Antibody changes against a Halobacterial DUF7718 domain, one variant at a time

Target, a DUF7718 domain-containing protein from Halobacteria: MAKSDFTYVYEVGRIRDVVFHIGARHTPSSTNVESFAVILFFELCDSTRVEVAKVDNSEHHEGDIHIDRYYRELGSDFKDFDIDIDDCWEAEEKLKQNWTHYAQTYLRNHGKRPRSD
Starting antibody Fv, heavy and light variable domains: VH: DVQLQESGPSLVKPSQTLSLTCSVTGDSKFVPYWSWIRKFPGNRLEYMGYVTFGSYHKYNPSLKSRISITRDTSKNQYYLDLNSVTTEDTATYYCANWDGQYWGQGTLVTVSA VL: DIVLTQSPATLSVTPGNSVSLSCRASQSDDDQLHWYQQKSHESPRLLIKYEDHRESGIPSRFSGSGSGTDFTLSINSVETEDFGMYFCQQDDGTPYTFGGGTKLEIK

Predicted starting complex, target first:
């Protein structure tokens, strides 16, 4: 289990007996962030992480910040680059402000389970 | 084991700026947000706002033009500035961590001439 | 703003009896309602998170329930150490808000 790959993790709330978390990875450090991922997720009984939404500036050619909206209905992998987010702190706040909508949508579409493949 | 301590003046005159410091000591556990809460006479609690590790902040709209919450990461300190105070700002002021598990002891600030 | 209305404002009880404290939200709360205790000259103490999750170290006589707009804190067999103020708090919508509190006092 790669639970140490986050710089920090915290609970944001609970919906229908599922506890949701935000985890953030800052590289190389939180005072000097060159790359990041901020993830809204919950864990299954066996500690499997189920990602609901992720904002990162992944290794694309432009390094653009995007959101992966895993809560969307079955099979959707549409990355969304048309977002008004300038850094990891804004990304985290966006997830914190919207987490209940994302979580409820995930549970509605996928239940308390990993996405179907 | 995390400890929070508020510090600052206990008496502020109307129209001045109330400035408080929250000092955090103890365990190195990361805390993503630090909050300021105040308790008025009559036991009403008001959530004033928070500041993140990266200095992003969110304020109660009722205080928007008067409040500033900031941090100094090198000192592990968090600050509250409340401008243009009136006697209605008399309260006990608390700092707390994001999930409400750790609170400072509170500091009473009285606003009077 | 989400307004939390607590009732009653004051609740007098003889130790050993059980009580229920009410918190009503002005709009649906998505399981993000919490309960705090505050005794005289102390800082607030988190009792219950997420309506019904008792925090570590909180006696089992405390329990929470409710959903949507109606929430209850129950104290089974009140002890003398339980007297003080009780607040509900929501962090479902910004700004985060507290209820007006219920004072639990000895009858």

The site on the target combines a strand region (Thr7 to Val19, with Arg16 and Asp17 in a loop) and a helical face running from Trp89 to Gln104. It is rich in acid, with Glu11, Glu90, Glu92 and Glu93, but Arg14 and Lys96 add positive charge, and Tyr8, Tyr10, Trp89 and Trp99 offer aromatic surface. The heavy chain mostly covers Tyr8, Tyr10 and the helix; the light chain gathers around Arg14. Every structure and every binding result described here is computed; none has been measured.

Binder residues carry the prefix H: or L:, and residues without one belong to the target. Numbering is sequential along each chain. Each variant is compared with the parent, the best design up to that point.

1. The H:Thr52→Asn/H:Tyr56→Ile/L:Asp31→Gln change seems to help a great deal, by prediction, and becomes the new parent. In CDR-H2, H:Ile56 packs against Trp89 as well as Glu93, where H:Tyr56 reached only Glu93, and H:Asn52 just grazes Trp89. In CDR-L1, L:Asp31 gives up its packing on Ile15 and its hydrogen bond to the backbone of Arg16. Greasy contact with Trp89 may contribute, but the three changes are not separated.

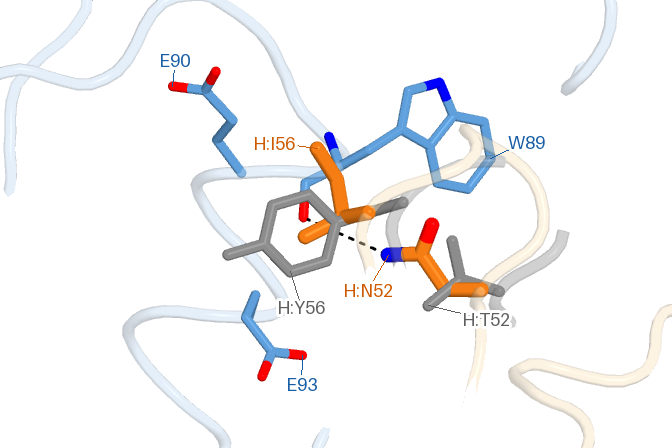
H:Tyr56→Ile and H:Thr52→Asn near Trp89, Glu90 and Glu93, with old side chains gray, new ones orange and target residues blue. Here and below, any dashes link polar atoms that lie close in one sampled model; the description keeps to bonds found in a majority of the models.

2. Quick pass on H:Trp98→Phe/L:Gln32→Trp/L:Asp52→Gln: predicted to hurt binding badly, so the parent stays. In the parent, H:Trp98 in CDR-H3 packs on Tyr10, L:Gln32 in CDR-L1 packs on Gly13 and Trp99 and hydrogen-bonds to the backbone of Arg14, and L:Asp52 in CDR-L2 forms a salt bridge with Arg14. The model cannot place the variant reliably, so its new contacts are unknown. Gln is uncharged and cannot replace that salt bridge, which may be part of the loss.

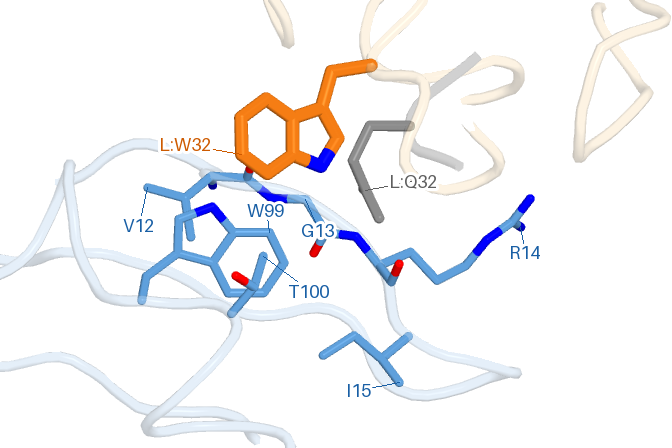
L:Gln32→Trp, with Val12, Gly13, Arg14, Ile15, Trp99 and Thr100 of the target.

3. Regarding the target, the H:Gly54→Leu/L:Gln32→Tyr/L:Tyr50→Asp variant is predicted to be a far worse binder than the parent, which is kept. H:Gly54 only brushes Trp89, and L:Gln32 has the contacts just described. L:Tyr50, in CDR-L2, does more: it hydrogen-bonds to Glu11, packs on Glu11, Gly13 and Arg14, and bonds to Arg14 through its own backbone. No dependable pose emerges for the variant. Asp lacks the aromatic ring behind that packing, a plausible but unisolated cause.

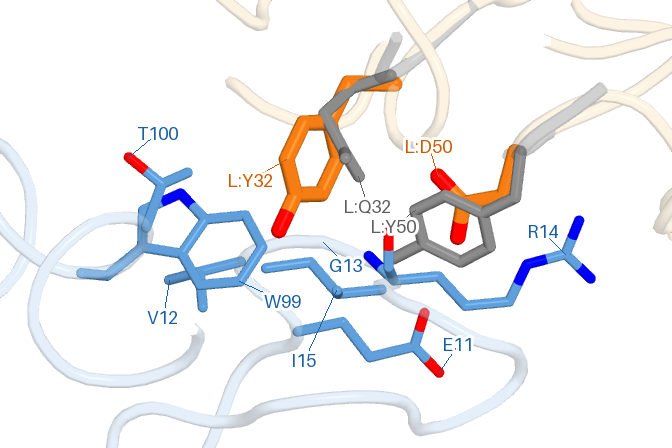
L:Gln32→Tyr and L:Tyr50→Asp, laid onto the earlier design's pose, near Glu11, Val12, Gly13, Arg14, Ile15, Trp99 and Thr100.

4. The H:Pro32→Ile/H:Tyr33→Ala/L:Tyr50→Lys change seems to hurt severely in the model, and the parent stands. Two neighbors in CDR-H1 are altered: H:Pro32 packs on Tyr8 and Tyr10, and H:Tyr33 on Tyr10 and Lys96. L:Tyr50 has the Glu11 and Arg14 contacts given above. The variant's binding pose is too uncertain to read. Ala is much smaller than Tyr and would leave little to pack on Tyr10, though the blame cannot be assigned among the three.

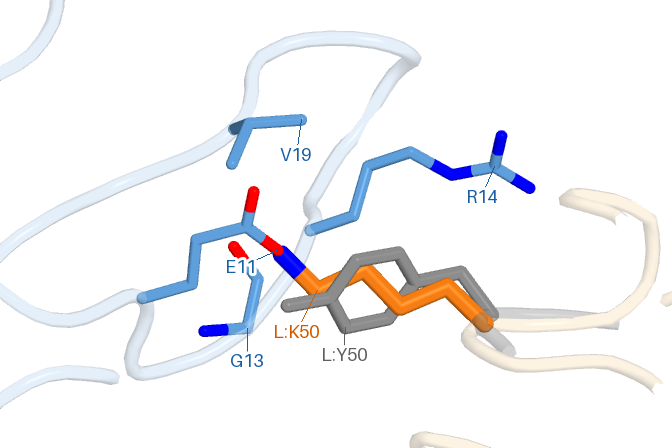
L:Tyr50→Lys, laid onto the earlier design's pose, near Glu11, Gly13, Arg14 and Val19.

5. Quick pass on H:Tyr50→Arg: predicted to hurt binding badly, and here a single change is responsible. The parent is retained. H:Tyr50, in CDR-H2, hydrogen-bonds to Glu93, Lys96 and Gln97 and packs on Glu93 and Lys96. With Arg, the model finds no pose it can trust. Arg could attract Glu93 but would repel Lys96, and it has no aromatic ring; loss of the ring is the likelier problem.

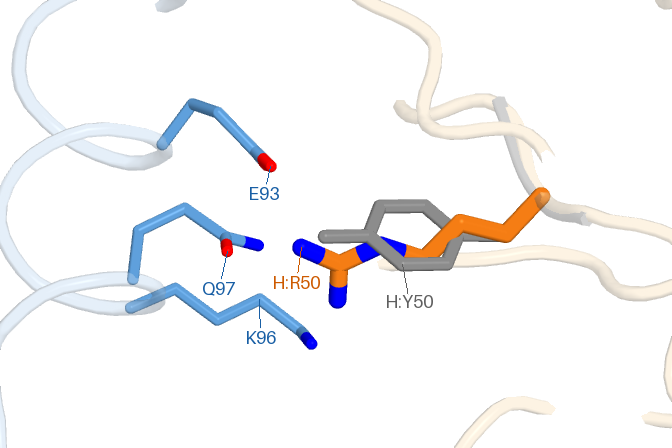
H:Tyr50→Arg, laid onto the earlier design's pose, near Glu93, Lys96 and Gln97.

6. Regarding the target, the H:Phe30→Asn variant is predicted to be a worse binder than the parent, which remains in place. H:Phe30, in CDR-H1, packs on Tyr8, whereas H:Asn30 only skims Thr7 and Tyr8. H:Trp98 picks up packing on Val12 and Lys96, evidently without making up the difference. Asn is small and polar, so it probably makes a poorer partner for the Tyr8 ring.

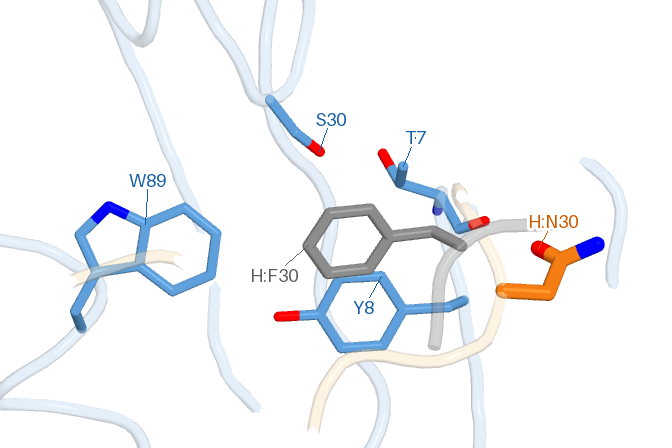
H:Phe30→Asn near Thr7, Tyr8, Ser30 and Trp89.

7. The H:Asp99→Asn change seems to help, by prediction, and is carried forward. Neither H:Asp99 nor H:Asn99, in CDR-H3, holds a steady contact with the target. The gains lie elsewhere: H:Tyr33 now packs on Glu92 and hydrogen-bonds to the backbone of Glu93, and H:Asn52 packs on Trp89. The change removes a negative charge facing an acidic site, which probably eases repulsion.

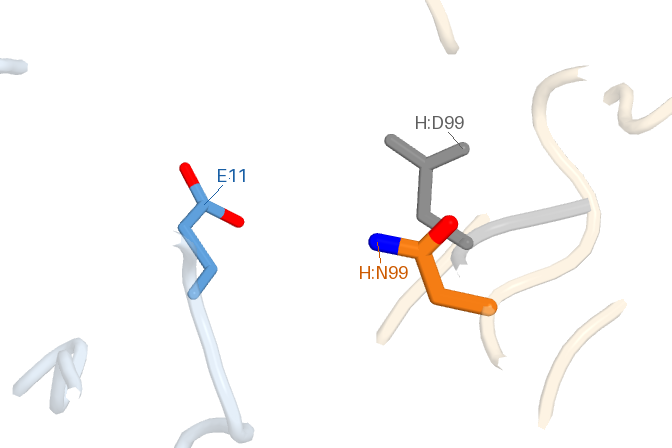
H:Asp99→Asn near Glu11.

8. Quick pass on H:Tyr50→Ser/L:Tyr50→Phe/L:Asp52→Ile: predicted to hurt binding badly, leaving the parent unchanged. H:Tyr50 hydrogen-bonds to Glu93 and Gln97, L:Tyr50 hydrogen-bonds to Glu11, and L:Asp52 pairs with Arg14. Once more the variant has no pose clear enough to interpret. Phe keeps the ring of L:Tyr50 but not its hydroxyl, and Ile cannot form a salt bridge, so lost polar contacts are a reasonable suspect.

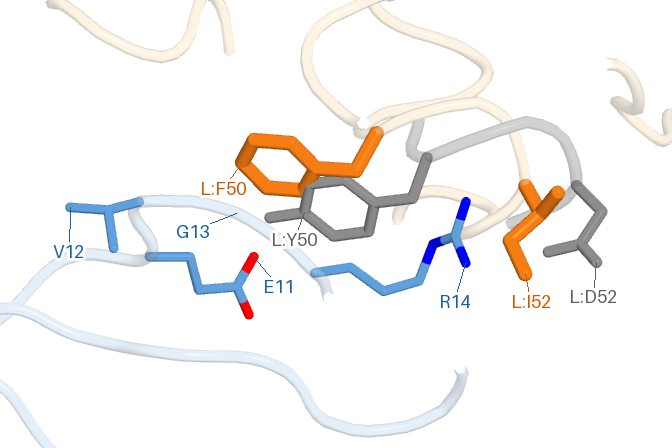
L:Tyr50→Phe and L:Asp52→Ile near Glu11, Val12, Gly13 and Arg14.

9. Regarding the target, the H:Trp34→Leu/H:Phe53→Leu/L:Asp91→Ser variant is predicted to be a better binder than the parent, and replaces it. H:Trp34 (CDR-H1) and L:Asp91 (CDR-L3) touch nothing steadily before or after. In CDR-H2, H:Phe53 packs on Thr31 and Trp89, and H:Leu53 on Tyr8 and Trp89. H:Lys29 gains packing on Thr7 and Tyr8, and H:Asn99 a hydrogen bond to the backbone of Glu11, while H:Phe30 loses its contacts with Tyr8, Ser30 and Trp89. Leu remains greasy enough for the aromatic surface, but no single change can claim the gain.

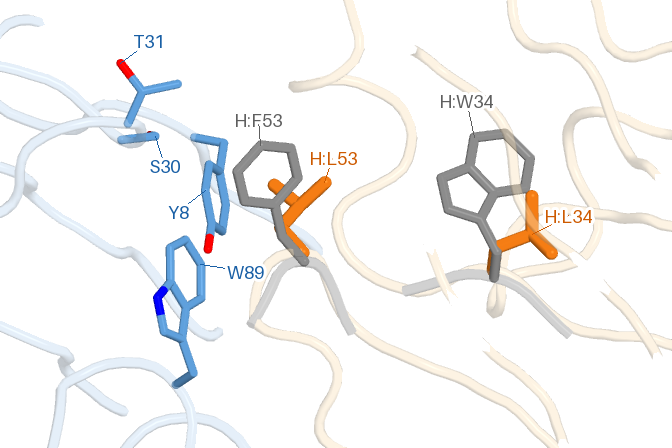
H:Phe53→Leu and H:Trp34→Leu near Tyr8, Ser30, Thr31 and Trp89.

10. The L:Asp30→Ser change seems to do almost nothing in the model, and the parent is kept. L:Asp30, in CDR-L1, hydrogen-bonds to Gln104; L:Ser30 makes no steady contact, and L:Gln31 also stops packing on Ile15. Ser is shorter and uncharged, which may explain the lost bond, but that bond appears to add little.

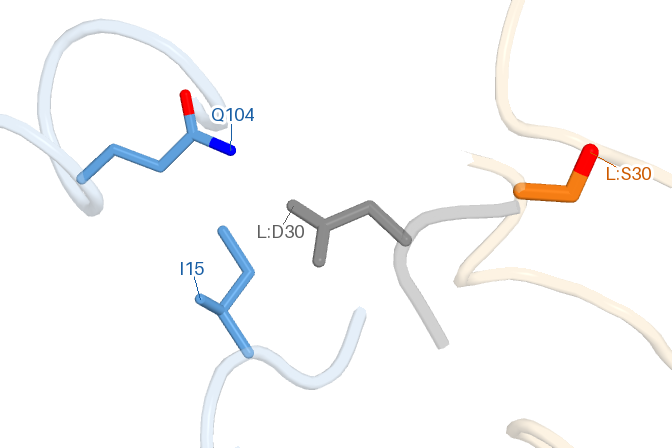
L:Asp30→Ser near Ile15 and Gln104.

11. Quick pass on H:Lys29→Ile/H:Ile56→Tyr/H:Trp98→Leu: predicted to hurt binding, so the parent stays. H:Ile29 still packs on Thr7 and Tyr8, and H:Tyr56 still covers Trp89, Glu90 and Glu93. H:Trp98, however, trades Val12 and Lys96 for Tyr10 on becoming Leu. Nearby, H:Tyr50 loses its contacts with Glu93, and H:Tyr33 swaps its bond to the backbone of Glu93 for bonds to Tyr10 and Glu92. The smaller Leu may support this region less well, though the changes are not separated.

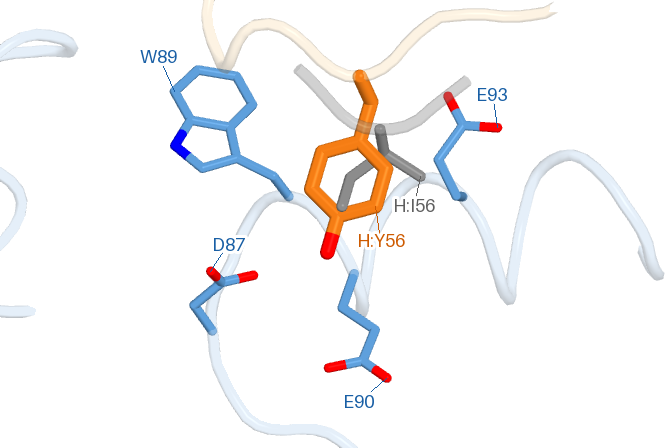
H:Ile56→Tyr near Asp87, Trp89, Glu90 and Glu93.

12. Regarding the target, the H:Tyr50→Gln/L:Gln31→Ile/L:His53→Asp variant is predicted to be a far worse binder than the parent, which is retained. The whole pose shifts. H:Gln50 loses the contacts with Glu93 and Lys96, and L:Ile31 those with Arg14, Ile15, Arg16 and Asp17. L:Asp53 gains a salt bridge with Arg14, a match of opposite charges, yet this does not offset the rest. Ile has no polar group to replace the hydrogen bonds of L:Gln31, one possible factor.

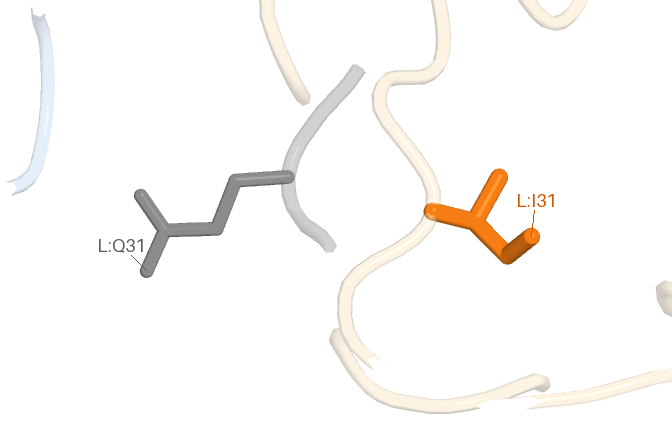
L:Gln31→Ile, with the old binder laid onto the new pose and no target residue close enough to be drawn.

13. The H:Lys58→Ala/H:Asn99→Pro/L:Tyr50→Arg change seems to hurt severely, by prediction, and the parent stands. H:Lys58 had only marginal contact with Glu93 and Gln97. H:Pro99 loses the hydrogen bond to the backbone of Glu11. L:Arg50 forms a salt bridge with Glu11 and still packs on Gly13, Arg14 and Val19, but its positive charge lies close to that of Arg14. That repulsion may cancel the new attraction, although the other changes could matter as much.

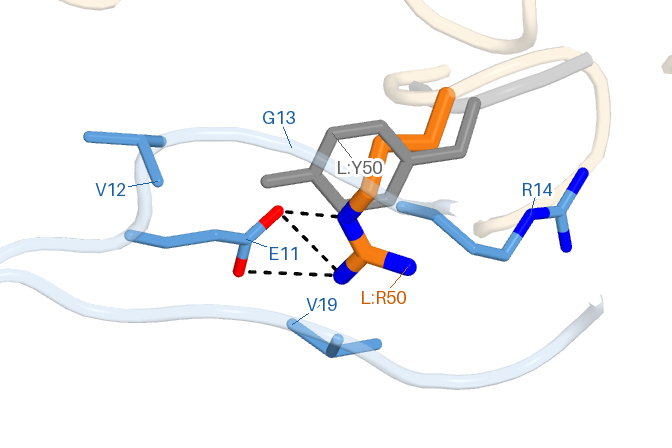
L:Tyr50→Arg near Glu11, Val12, Gly13, Arg14 and Val19.

14. Quick pass on H:Tyr33→His/L:Tyr50→Asn/L:Tyr96→Trp: predicted to hurt binding badly, and the parent is unchanged. H:His33 packs on Tyr10 and Lys96 and hydrogen-bonds to both Glu92 and Lys96, but loses the bonds to Glu93. L:Asn50 keeps Gly13 and Arg14 but drops Glu11 and Val19, and L:Trp96 (CDR-L3) loses a faint touch on Lys96. Asn is smaller than Tyr and has no ring, which may weaken the light-chain side; the shares remain unknown.

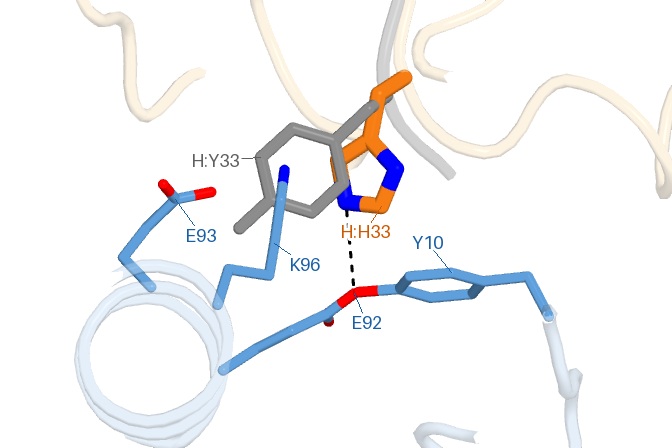
H:Tyr33→His near Tyr10, Glu92, Glu93 and Lys96.

15. Regarding the target, the L:Tyr50→His variant is predicted to be a worse binder than the parent, which is kept. This single change leaves packing on Gly13 and Arg14 but loses the hydrogen bond to Glu11, the packing on Val19 and the backbone bond to Arg14. The salt bridge from L:Glu51 to Arg14 goes too. His is aromatic but smaller than Tyr, so it probably fills this spot less fully.

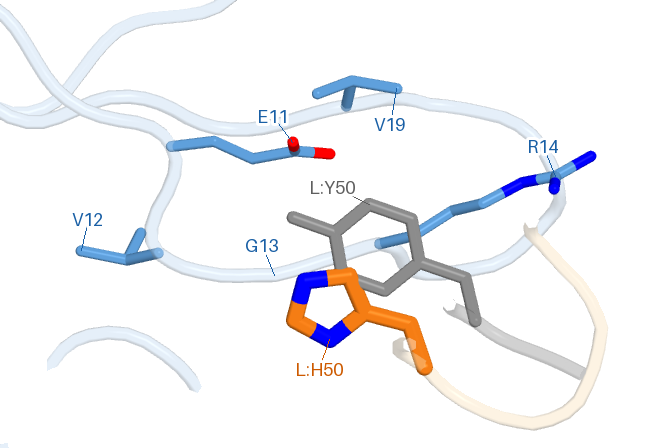
L:Tyr50→His near Glu11, Val12, Gly13, Arg14 and Val19.

16. The H:Tyr33→Phe change seems to hurt, in the model's estimate, and the parent remains. H:Phe33 still packs on Tyr10 and Lys96 but loses Glu92 and the hydrogen bonds to both the side chain and the backbone of Glu93. Phe is Tyr without the hydroxyl, so those missing bonds are the likely cause.

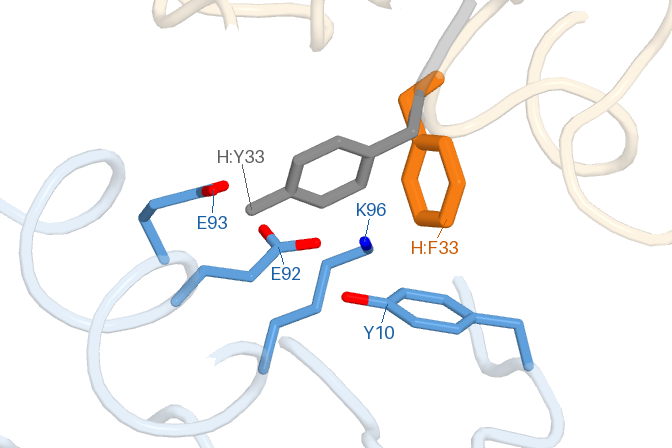
H:Tyr33→Phe near Tyr10, Glu92, Glu93 and Lys96.

17. Quick pass on H:Tyr33→Ile: predicted to hurt binding, so the parent is again retained. H:Ile33 packs on Tyr10 and Lys96, as Phe does, and likewise loses Glu92 and both bonds to Glu93. H:Lys29 also lets go of Thr7 and Tyr8. Ile has no hydroxyl to bond with Glu93, which fits the drop.

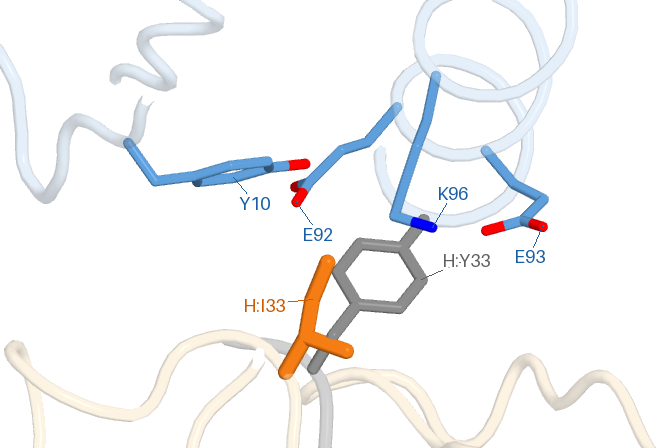
H:Tyr33→Ile near Tyr10, Glu92, Glu93 and Lys96.

The best design overall is the variant from paragraph 9, predicted to bind far better than the starting antibody: VH: DVQLQESGPSLVKPSQTLSLTCSVTGDSKFVPYLSWIRKFPGNRLEYMGYVNLGSIHKYNPSLKSRISITRDTSKNQYYLDLNSVTTEDTATYYCANWNGQYWGQGTLVTVSA VL: DIVLTQSPATLSVTPGNSVSLSCRASQSDDQQLHWYQQKSHESPRLLIKYEDHRESGIPSRFSGSGSGTDFTLSINSVETEDFGMYFCQQSDGTPYTFGGGTKLEIK

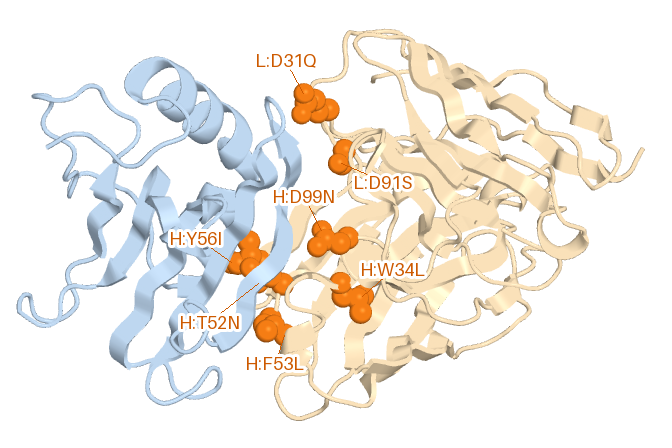
The whole final complex, with the target pale blue, the binder pale orange and the side chains that differ from the start shown as orange spheres.

What this target wants, as far as the predictions go, is tyrosine at three positions. At H:33 they favor a ring plus a hydroxyl, to pack on Tyr10 and Lys96 and bond to Glu93; Phe and Ile each fall short alone. At H:50, Arg alone is strongly disfavored, and Ser and Gln fail in combinations. At L:50, Tyr spans Glu11 and Arg14; His alone is worse, and every other replacement sits in a losing combination.

Around Arg14, the predictions favor keeping acids at L:51 and L:52 and Gln at L:32, though 51 was never changed and the other two were only changed alongside other residues. Greasy side chains at H:53 and H:56 suit Trp89, and Trp at H:98 looks worth keeping, again with shared evidence. At H:99, neutral Asn is preferred to Asp beside the acidic surface. L:30 appears tolerant. H:30 is less settled: Asn hurts in an earlier parent, yet Phe30 has lost its contacts in the best design. Above all, the predictions advise against giving up the tyrosine hydroxyls that reach the glutamates, or placing positive charge at L:50 beside Arg14.